The starting design is an 85-residue minibinder that lays its first strand alongside a strand of its target, a bacterial HTH asnC-type domain-containing protein, and rests a helix on the neighboring surface. All complexes here are modeled, so both structures and binding outcomes are predictions rather than measurements.

Target: MGLLVKLDALDVRILETLQNNGKLSNVDLAKIVGLSPSPCLARVKALEGQGLISRYVALLDPEVLGRLMSVFIQVRLERQAVEQLGVFENAVAGFPEVMECYLMTGEADYMLRVIVPNLGALQQFIERLSRIEGVANIRSSFALKQVKYNTAYPVRDITKWNSK

Starting binder: SSLEIVLEFDGITNILVLNKNGSIVSLHLSDGTIIPASVITSEDVQALIEELEEIANSGDPDWKKKFKDKMDDFSDDLIERWRKQ

In silico complex, binder last:
Amino acid sequence: MGLLVKLDALDVRILETLQNNGKLSNVDLAKIVGLSPSPCLARVKALEGQGLISRYVALLDPEVLGRLMSVFIQVRLERQAVEQLGVFENAVAGFPEVMECYLMTGEADYMLRVIVPNLGALQQFIERLSRIEGVANIRSSFALKQVKYNTAYPVRDITKWNSK
Amino acid sequence: SSLEIVLEFDGITNILVLNKNGSIVSLHLSDGTIIPASVITSEDVQALIEELEEIANSGDPDWKKKFKDKMDDFSDDLIERWRKQ
């Protein structure tokens, strides 16, 4: 697993464009990046086939979905045996409220971002989380304001990080 | 084990402690005061969070002061409720 894919300037322009609008027709994408449709399609298919473009998704506006609370939860386990980590990770994978889960360096073992509609729902979620074997501490904090949320990797900059 | 919901800001501590069933046990303040669950409802805490959210997103240059005032009012109201028990 590595960033061994070599990207030229046209591949970078394709990725920049698609990360901001994945629903573009190939004709419109080709026009934007300065290719005719056939070579543009070939490049897109290559990027998909290499696994660099992993999937296409719609991003929803959470304001339209109603009141949602974003909560960051720090979890510490009683011990860090490999078996206990797998138990926690498998349980969390089944929780639809969990948007992100990271194994962390530092005091907490895991950092979760969860979405709940209100405090009562958070309390119920914490109950379920606490029942996972090995959970010692759970510390939750509300995200009151989302200052930035960016799904587009800065591919042009990243290629410079790996140059030479 | 400890289960906590943290409502801390700028030196003001409101830490909600839960039991293993997810129920509120107490609210812990920065001065060491422990307010019992008998005077705390989930609705009280929900209302506070909603007000803090509104203040944080208001664009008001005085938002820090309003934030602290609201958190202080919250704990003061609970202490008064407790004294009446």

Binder Ser2, Glu4 and Val6 make backbone hydrogen bonds along target Ala136, Ile138 and Ser140, while Glu4 and Glu8 form salt bridges with target Arg139. The binder's helix runs from target Leu119 and Gln123, past Met69 and Phe142, to Leu144. Each round modifies the parent, meaning the best design so far.

## Round 1

Predicted affinity for the Ser1Tyr, Leu7Gln, Ser42Leu variant drops sharply. It has no reliable pose, so any explanation rests on the parent's contacts. Gln7 would put a polar amide against target Phe142, Leu42 cannot keep serine's hydrogen bond to target Gln123, and Tyr1 adds bulk beside target Ala136. Any of these could contribute.

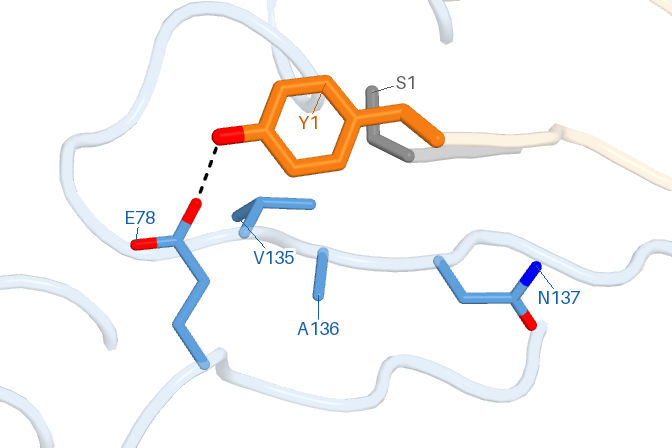
Ser1Tyr near target Ala136 and Asn137, with the old side chain gray, the new one orange and target residues blue. The close-ups each come from a single predicted structure, whose polar contacts are dashed; the text follows the consensus of the predictions, so the two can differ.

## Round 2

Lys20Arg, Ser42Phe and Ile49Met are expected to leave the binder far less able to bind. Again no dependable pose emerges. Phenylalanine removes the hydroxyl that bonds to target Gln123, and flexible methionine may fit target Met69 and Phe142 less neatly than a branched side chain. Lys20 only grazes the target in the parent.

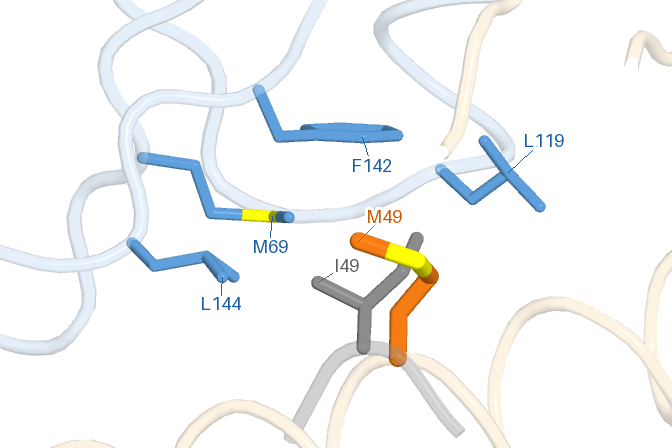
Ile49Met among target Met69, Leu119, Phe142 and Leu144.

## Round 3

With Lys20Asp, Gly22His and Asn57Leu, the binder's modeled hold is much weaker, and its placement is uncertain. Asp20 would bring negative charge near target Glu127. Histidine may distort the loop where Gly22 bonds through its backbone to target Gln123, and leucine cannot reproduce Asn57's hydrogen bond to the backbone of target Leu144.

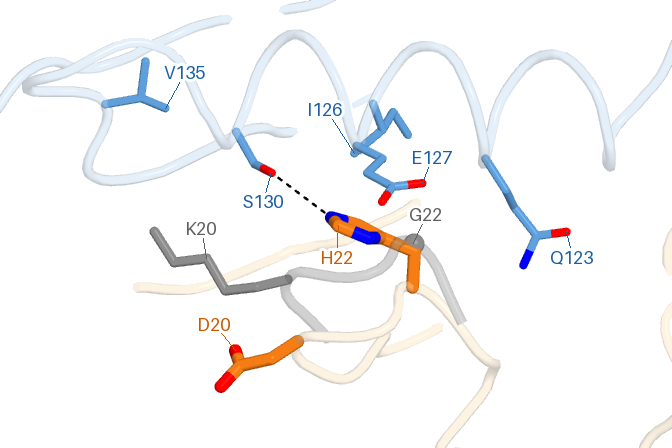
Gly22His and Lys20Asp near target Gln123, Glu127 and Ser130.

## Round 4

Built from the same parent, the Leu3Ile, Glu4Gln, Leu18Ile, Val45Gly variant is predicted to be by far the weaker binder. Without a trustworthy pose, there are several suspects. Both leucines touch target Ile126 and are reshaped, Gln4 lacks the charge to pair with target Arg139, and Gly45 offers no side chain to target Leu119.

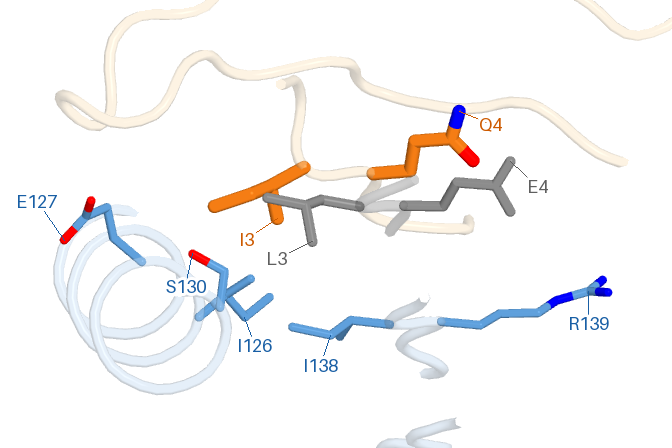
Leu3Ile and Glu4Gln beside target Ile126, Ile138 and Arg139.

## Round 5

Computed affinity for the Val6Asp, Leu18Trp, Gly22Tyr variant falls steeply, and no convincing complex forms. Aspartate might seem a good partner for target Arg139, but it suits a paired strand much less than valine does. The two large rings may also crowd target Ile126 and Gln123.

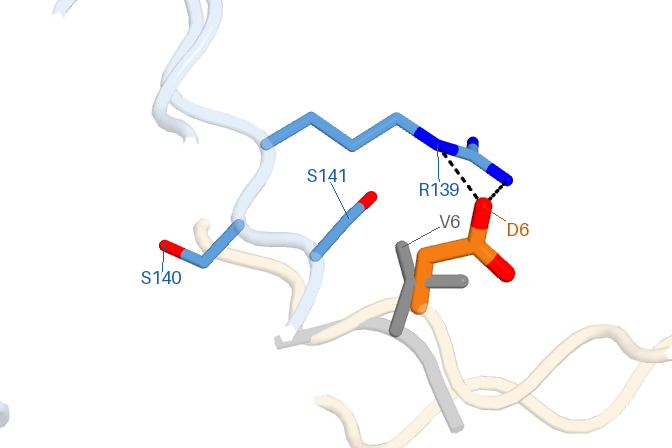
Val6Asp beside target Arg139, Ser140 and Ser141.

## Round 6

Ser2Ala, Glu4Lys and Glu8Asp are predicted to leave the binder less able to bind. The backbone pairing survives, but both salt bridges to target Arg139 go: Lys4 puts a positive charge beside it, and the shorter Asp8 hardly reaches it. Losing that charge pairing is the likeliest cause.

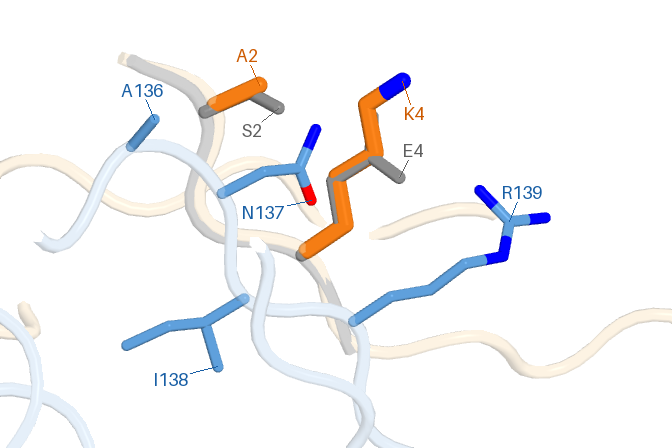
Glu4Lys and Ser2Ala along target Ala136, Ile138 and Arg139.

## Round 7

With Ser2Pro, Leu3Tyr, Ser42Thr and Ile49Val, the predicted hold on the target is stronger, and this variant becomes the parent. Thr42 keeps the hydrogen bond to target Gln123, which the earlier leucine and phenylalanine could not make, and adds packing against target Leu119. Val49 still meets target Met69 and Phe142, and the unchanged Lys20 settles against target Ser130 and Arg131.

In exchange, Pro2 gives up the backbone bond to target Ala136, Tyr3 loses target Ile126, and Ile5 slips off target Leu122. Threonine is a plausible contributor, but the four replacements cannot be separated.

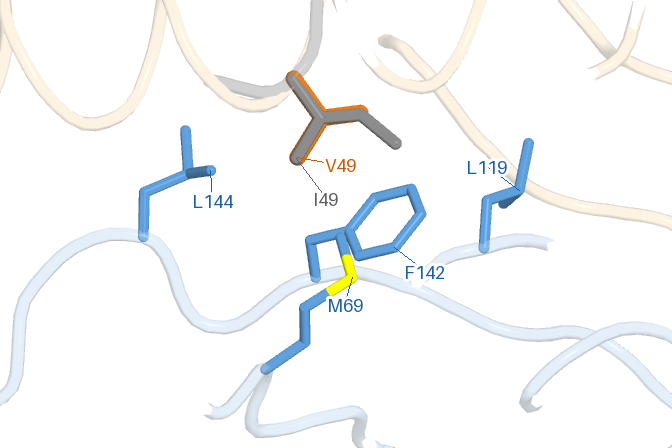
Ile49Val among target Met69, Leu119, Phe142 and Leu144.

## Round 8

Built from that new parent, the Val17His, Glu51Asp, Glu53Ile variant is computed to be the stronger binder, so all three replacements carry forward. Position 53 touches target Leu144 before and after, and a hydrophobic isoleucine probably suits that leucine better than a charged glutamate. Binder positions 17 and 51 make no lasting contact, while Pro2 picks up target Asn137.

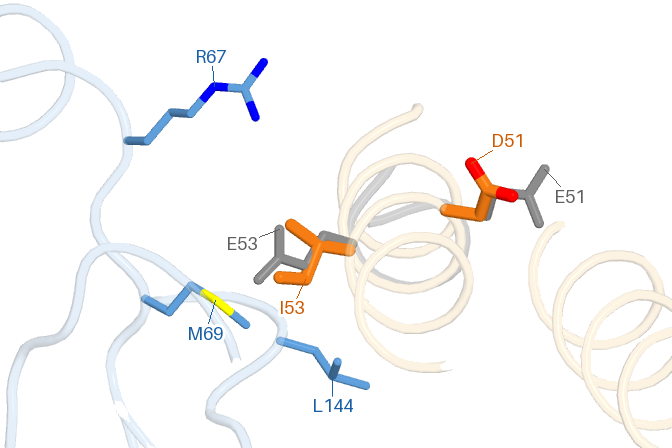
Glu53Ile and Glu51Asp with target Arg67, Met69 and Leu144.

## Round 9

Predicted affinity for the Val49Gly, Ile53Phe, Ala56Ile variant goes down a long way, with no reliable pose to inspect. Glycine removes the side chain covering target Met69 and Phe142 and tends to destabilize helices. The two larger residues may overfill the space around target Leu144.

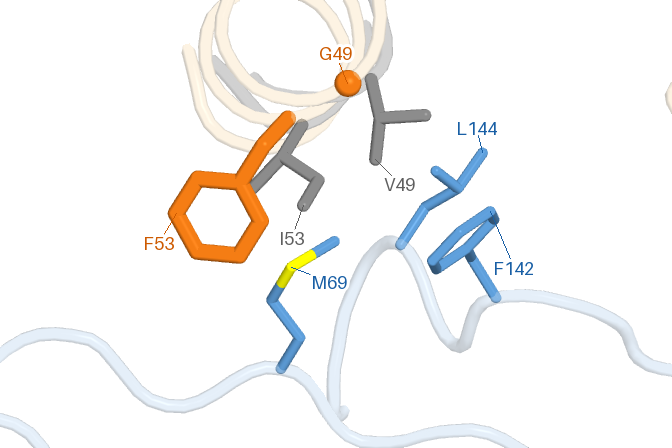
Ile53Phe and Val49Gly, laid onto the parent's pose, with target Met69, Phe142 and Leu144.

## Round 10

Lys20Tyr, Ile53Ala and Phe67Tyr are expected to make binding much poorer. Tyr20 keeps the backbone bond to target Ser130 but loses lysine's packing there and on target Arg131. Binder Ala53 and Tyr67 still touch target Leu144, though alanine offers less surface. Glu8's salt bridge to target Arg139 and Asn21's hydrogen bond to target Arg131 also disappear, suggesting a cost spread over several sites.

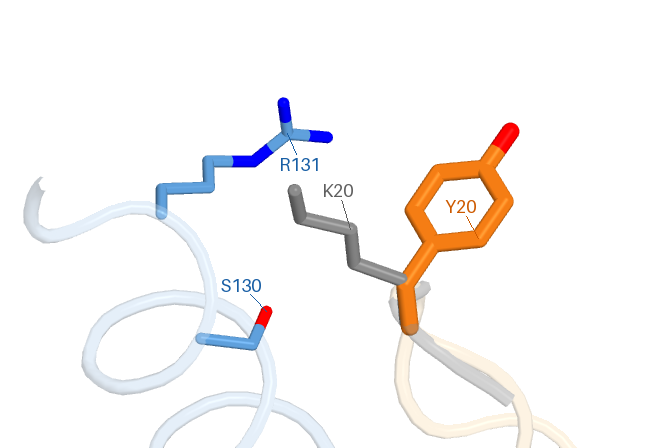
Lys20Tyr beside target Ser130 and Arg131.

## Round 11

With Tyr3His, Val6Met, Val45Ile and Phe67Tyr, the modeled hold is weaker. His3 actually gains hydrogen bonds to target Ser130 and the Ile138 backbone, and the other three positions keep their partners. However, Glu8 loses its salt bridge to target Arg139 and Leu18 leaves target Ile126. Those indirect losses may outweigh the new bonds.

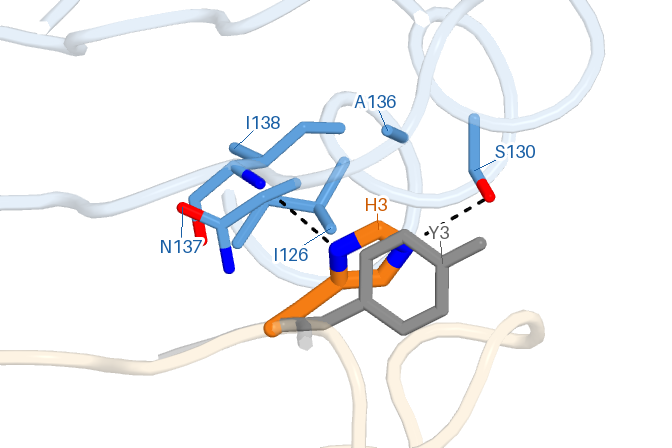
Tyr3His among target Ile126, Ser130, Asn137 and Ile138.

## Round 12

Compared with the parent, the Ile40Val, Glu54Asp, Phe67Ile variant is predicted to be the stronger binder, and it takes over as parent. Asp54 forms a salt bridge with target Arg67, where the longer glutamate had no stable partner. Binder Ile67 only brushes target Leu144, but Leu52 and Ala56 now pack against that leucine, perhaps because removing the ring lets the helix settle closer. Val40 has no persistent contact. The bridge, the repacking or both could explain the gain.

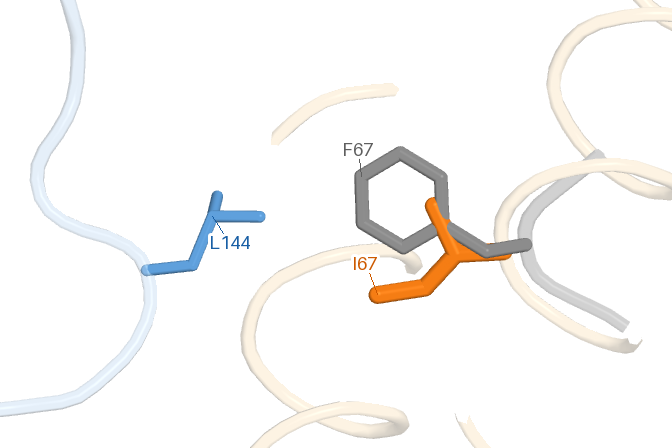
Binder Phe67Ile beside target Leu144.

## Round 13

Computed affinity for the Gln46Lys, Glu50Lys, Asp54Lys variant plunges. Lys46 still touches target Asn118 but loses glutamine's packing on target Leu119 and the hydrogen bond to its backbone. The salt bridge to target Arg67 goes too, and neither Lys50 nor Lys54 finds a partner. Positive charge probably fits poorly near this arginine.

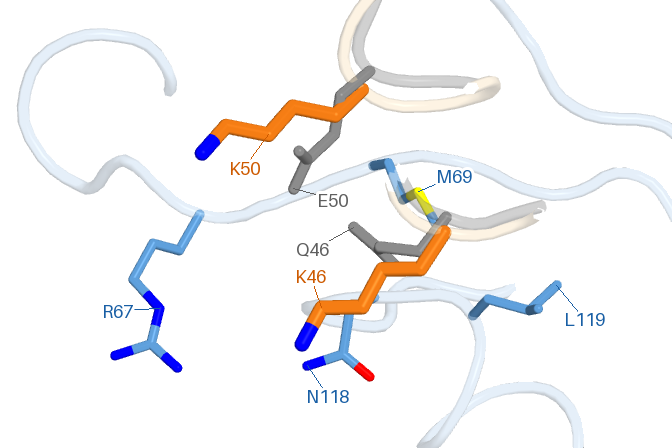
Gln46Lys and Glu50Lys with target Arg67, Asn118 and Leu119.

## Round 14

Ile15Val, Lys20Met and Val45Gly are predicted to leave the binder less able to bind. Like tyrosine earlier, Met20 keeps the backbone bond but loses the packing on target Ser130 and Arg131. Gly45 scarcely reaches target Leu119, although Ile5 gains contact there. Binder position 15 is already marginal, so the other two replacements look more responsible.

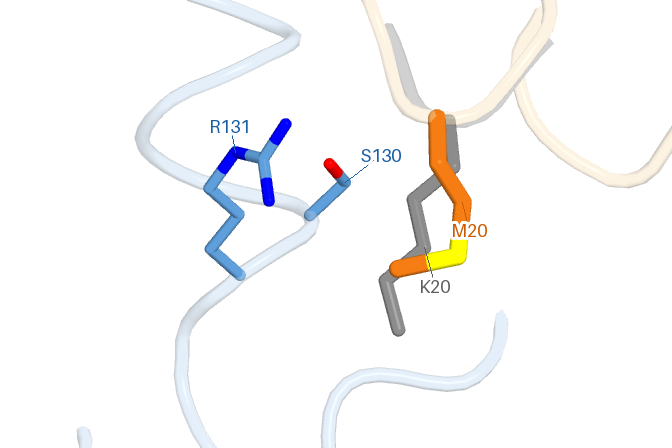
Lys20Met beside target Ser130 and Arg131.

## Round 15

With Tyr3Asn, Leu18Lys, Asn21His and Glu50Asp, the expected hold is far weaker. Asn3 and Lys18 give up packing around target Ile138 and Ile126, Ile5 loses target Leu122 and Ile126, and His21 drops the hydrogen bond to target Arg131. Asp50 gains a salt bridge with target Arg67, apparently too little to offset the disrupted hydrophobic patch.

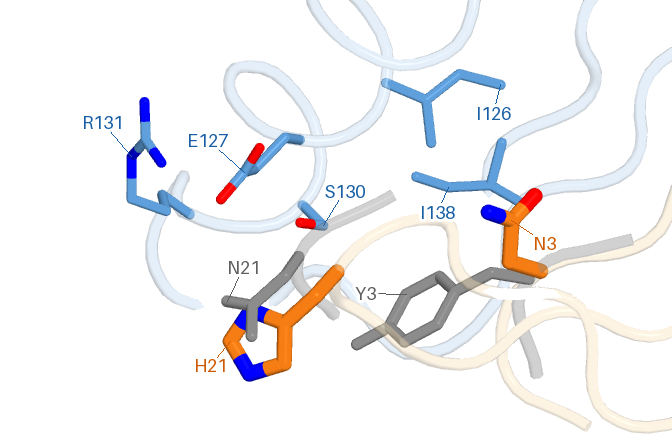
Tyr3Asn and Asn21His with target Ile126, Glu127, Arg131 and Ile138.

## What the predictions favor

The best design comes from round 12 and is predicted to bind far better than the start. It carries Ser2Pro, Leu3Tyr, Val17His, Ile40Val, Ser42Thr, Ile49Val, Glu51Asp, Glu53Ile, Glu54Asp and Phe67Ile.

Final binder: SPYEIVLEFDGITNILHLNKNGSIVSLHLSDGTIIPASVVTTEDVQALVEDLIDIANSGDPDWKKKIKDKMDDFSDDLIERWRKQ

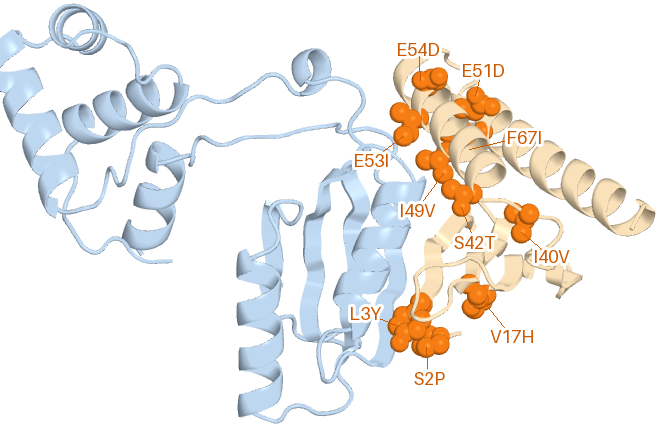
The final complex, with the target pale blue, the binder pale orange and side chains that differ from the start as orange spheres.

Because the replacements come in groups, preferences at single positions are inferences. The predictions favor a binder strand paired with target Ile138 and Ser140, with hydrophobic or aromatic side chains at binder positions 3, 5, 7 and 18 covering target Leu122, Ile126, Ile138 and Phe142. They also favor acids facing two target arginines: Glu4 and Glu8 for Arg139, and Asp54 for Arg67. In the binder's loop, Lys20 and Asn21 suit target Ser130 and Arg131, with glycine kept at 22.

Along the binder's helix, the preferred pattern is a small hydroxyl residue at 42, hydrogen-bonding amides at 46 and 57, and compact branched hydrophobics at 45, 49 and 53 against target Leu119, Met69, Phe142 and Leu144. The models argue against lysine in place of the interface acids, polar residues in the hydrophobic patch, glycine at helix packing positions, and large side chains at binder positions 22 and 42.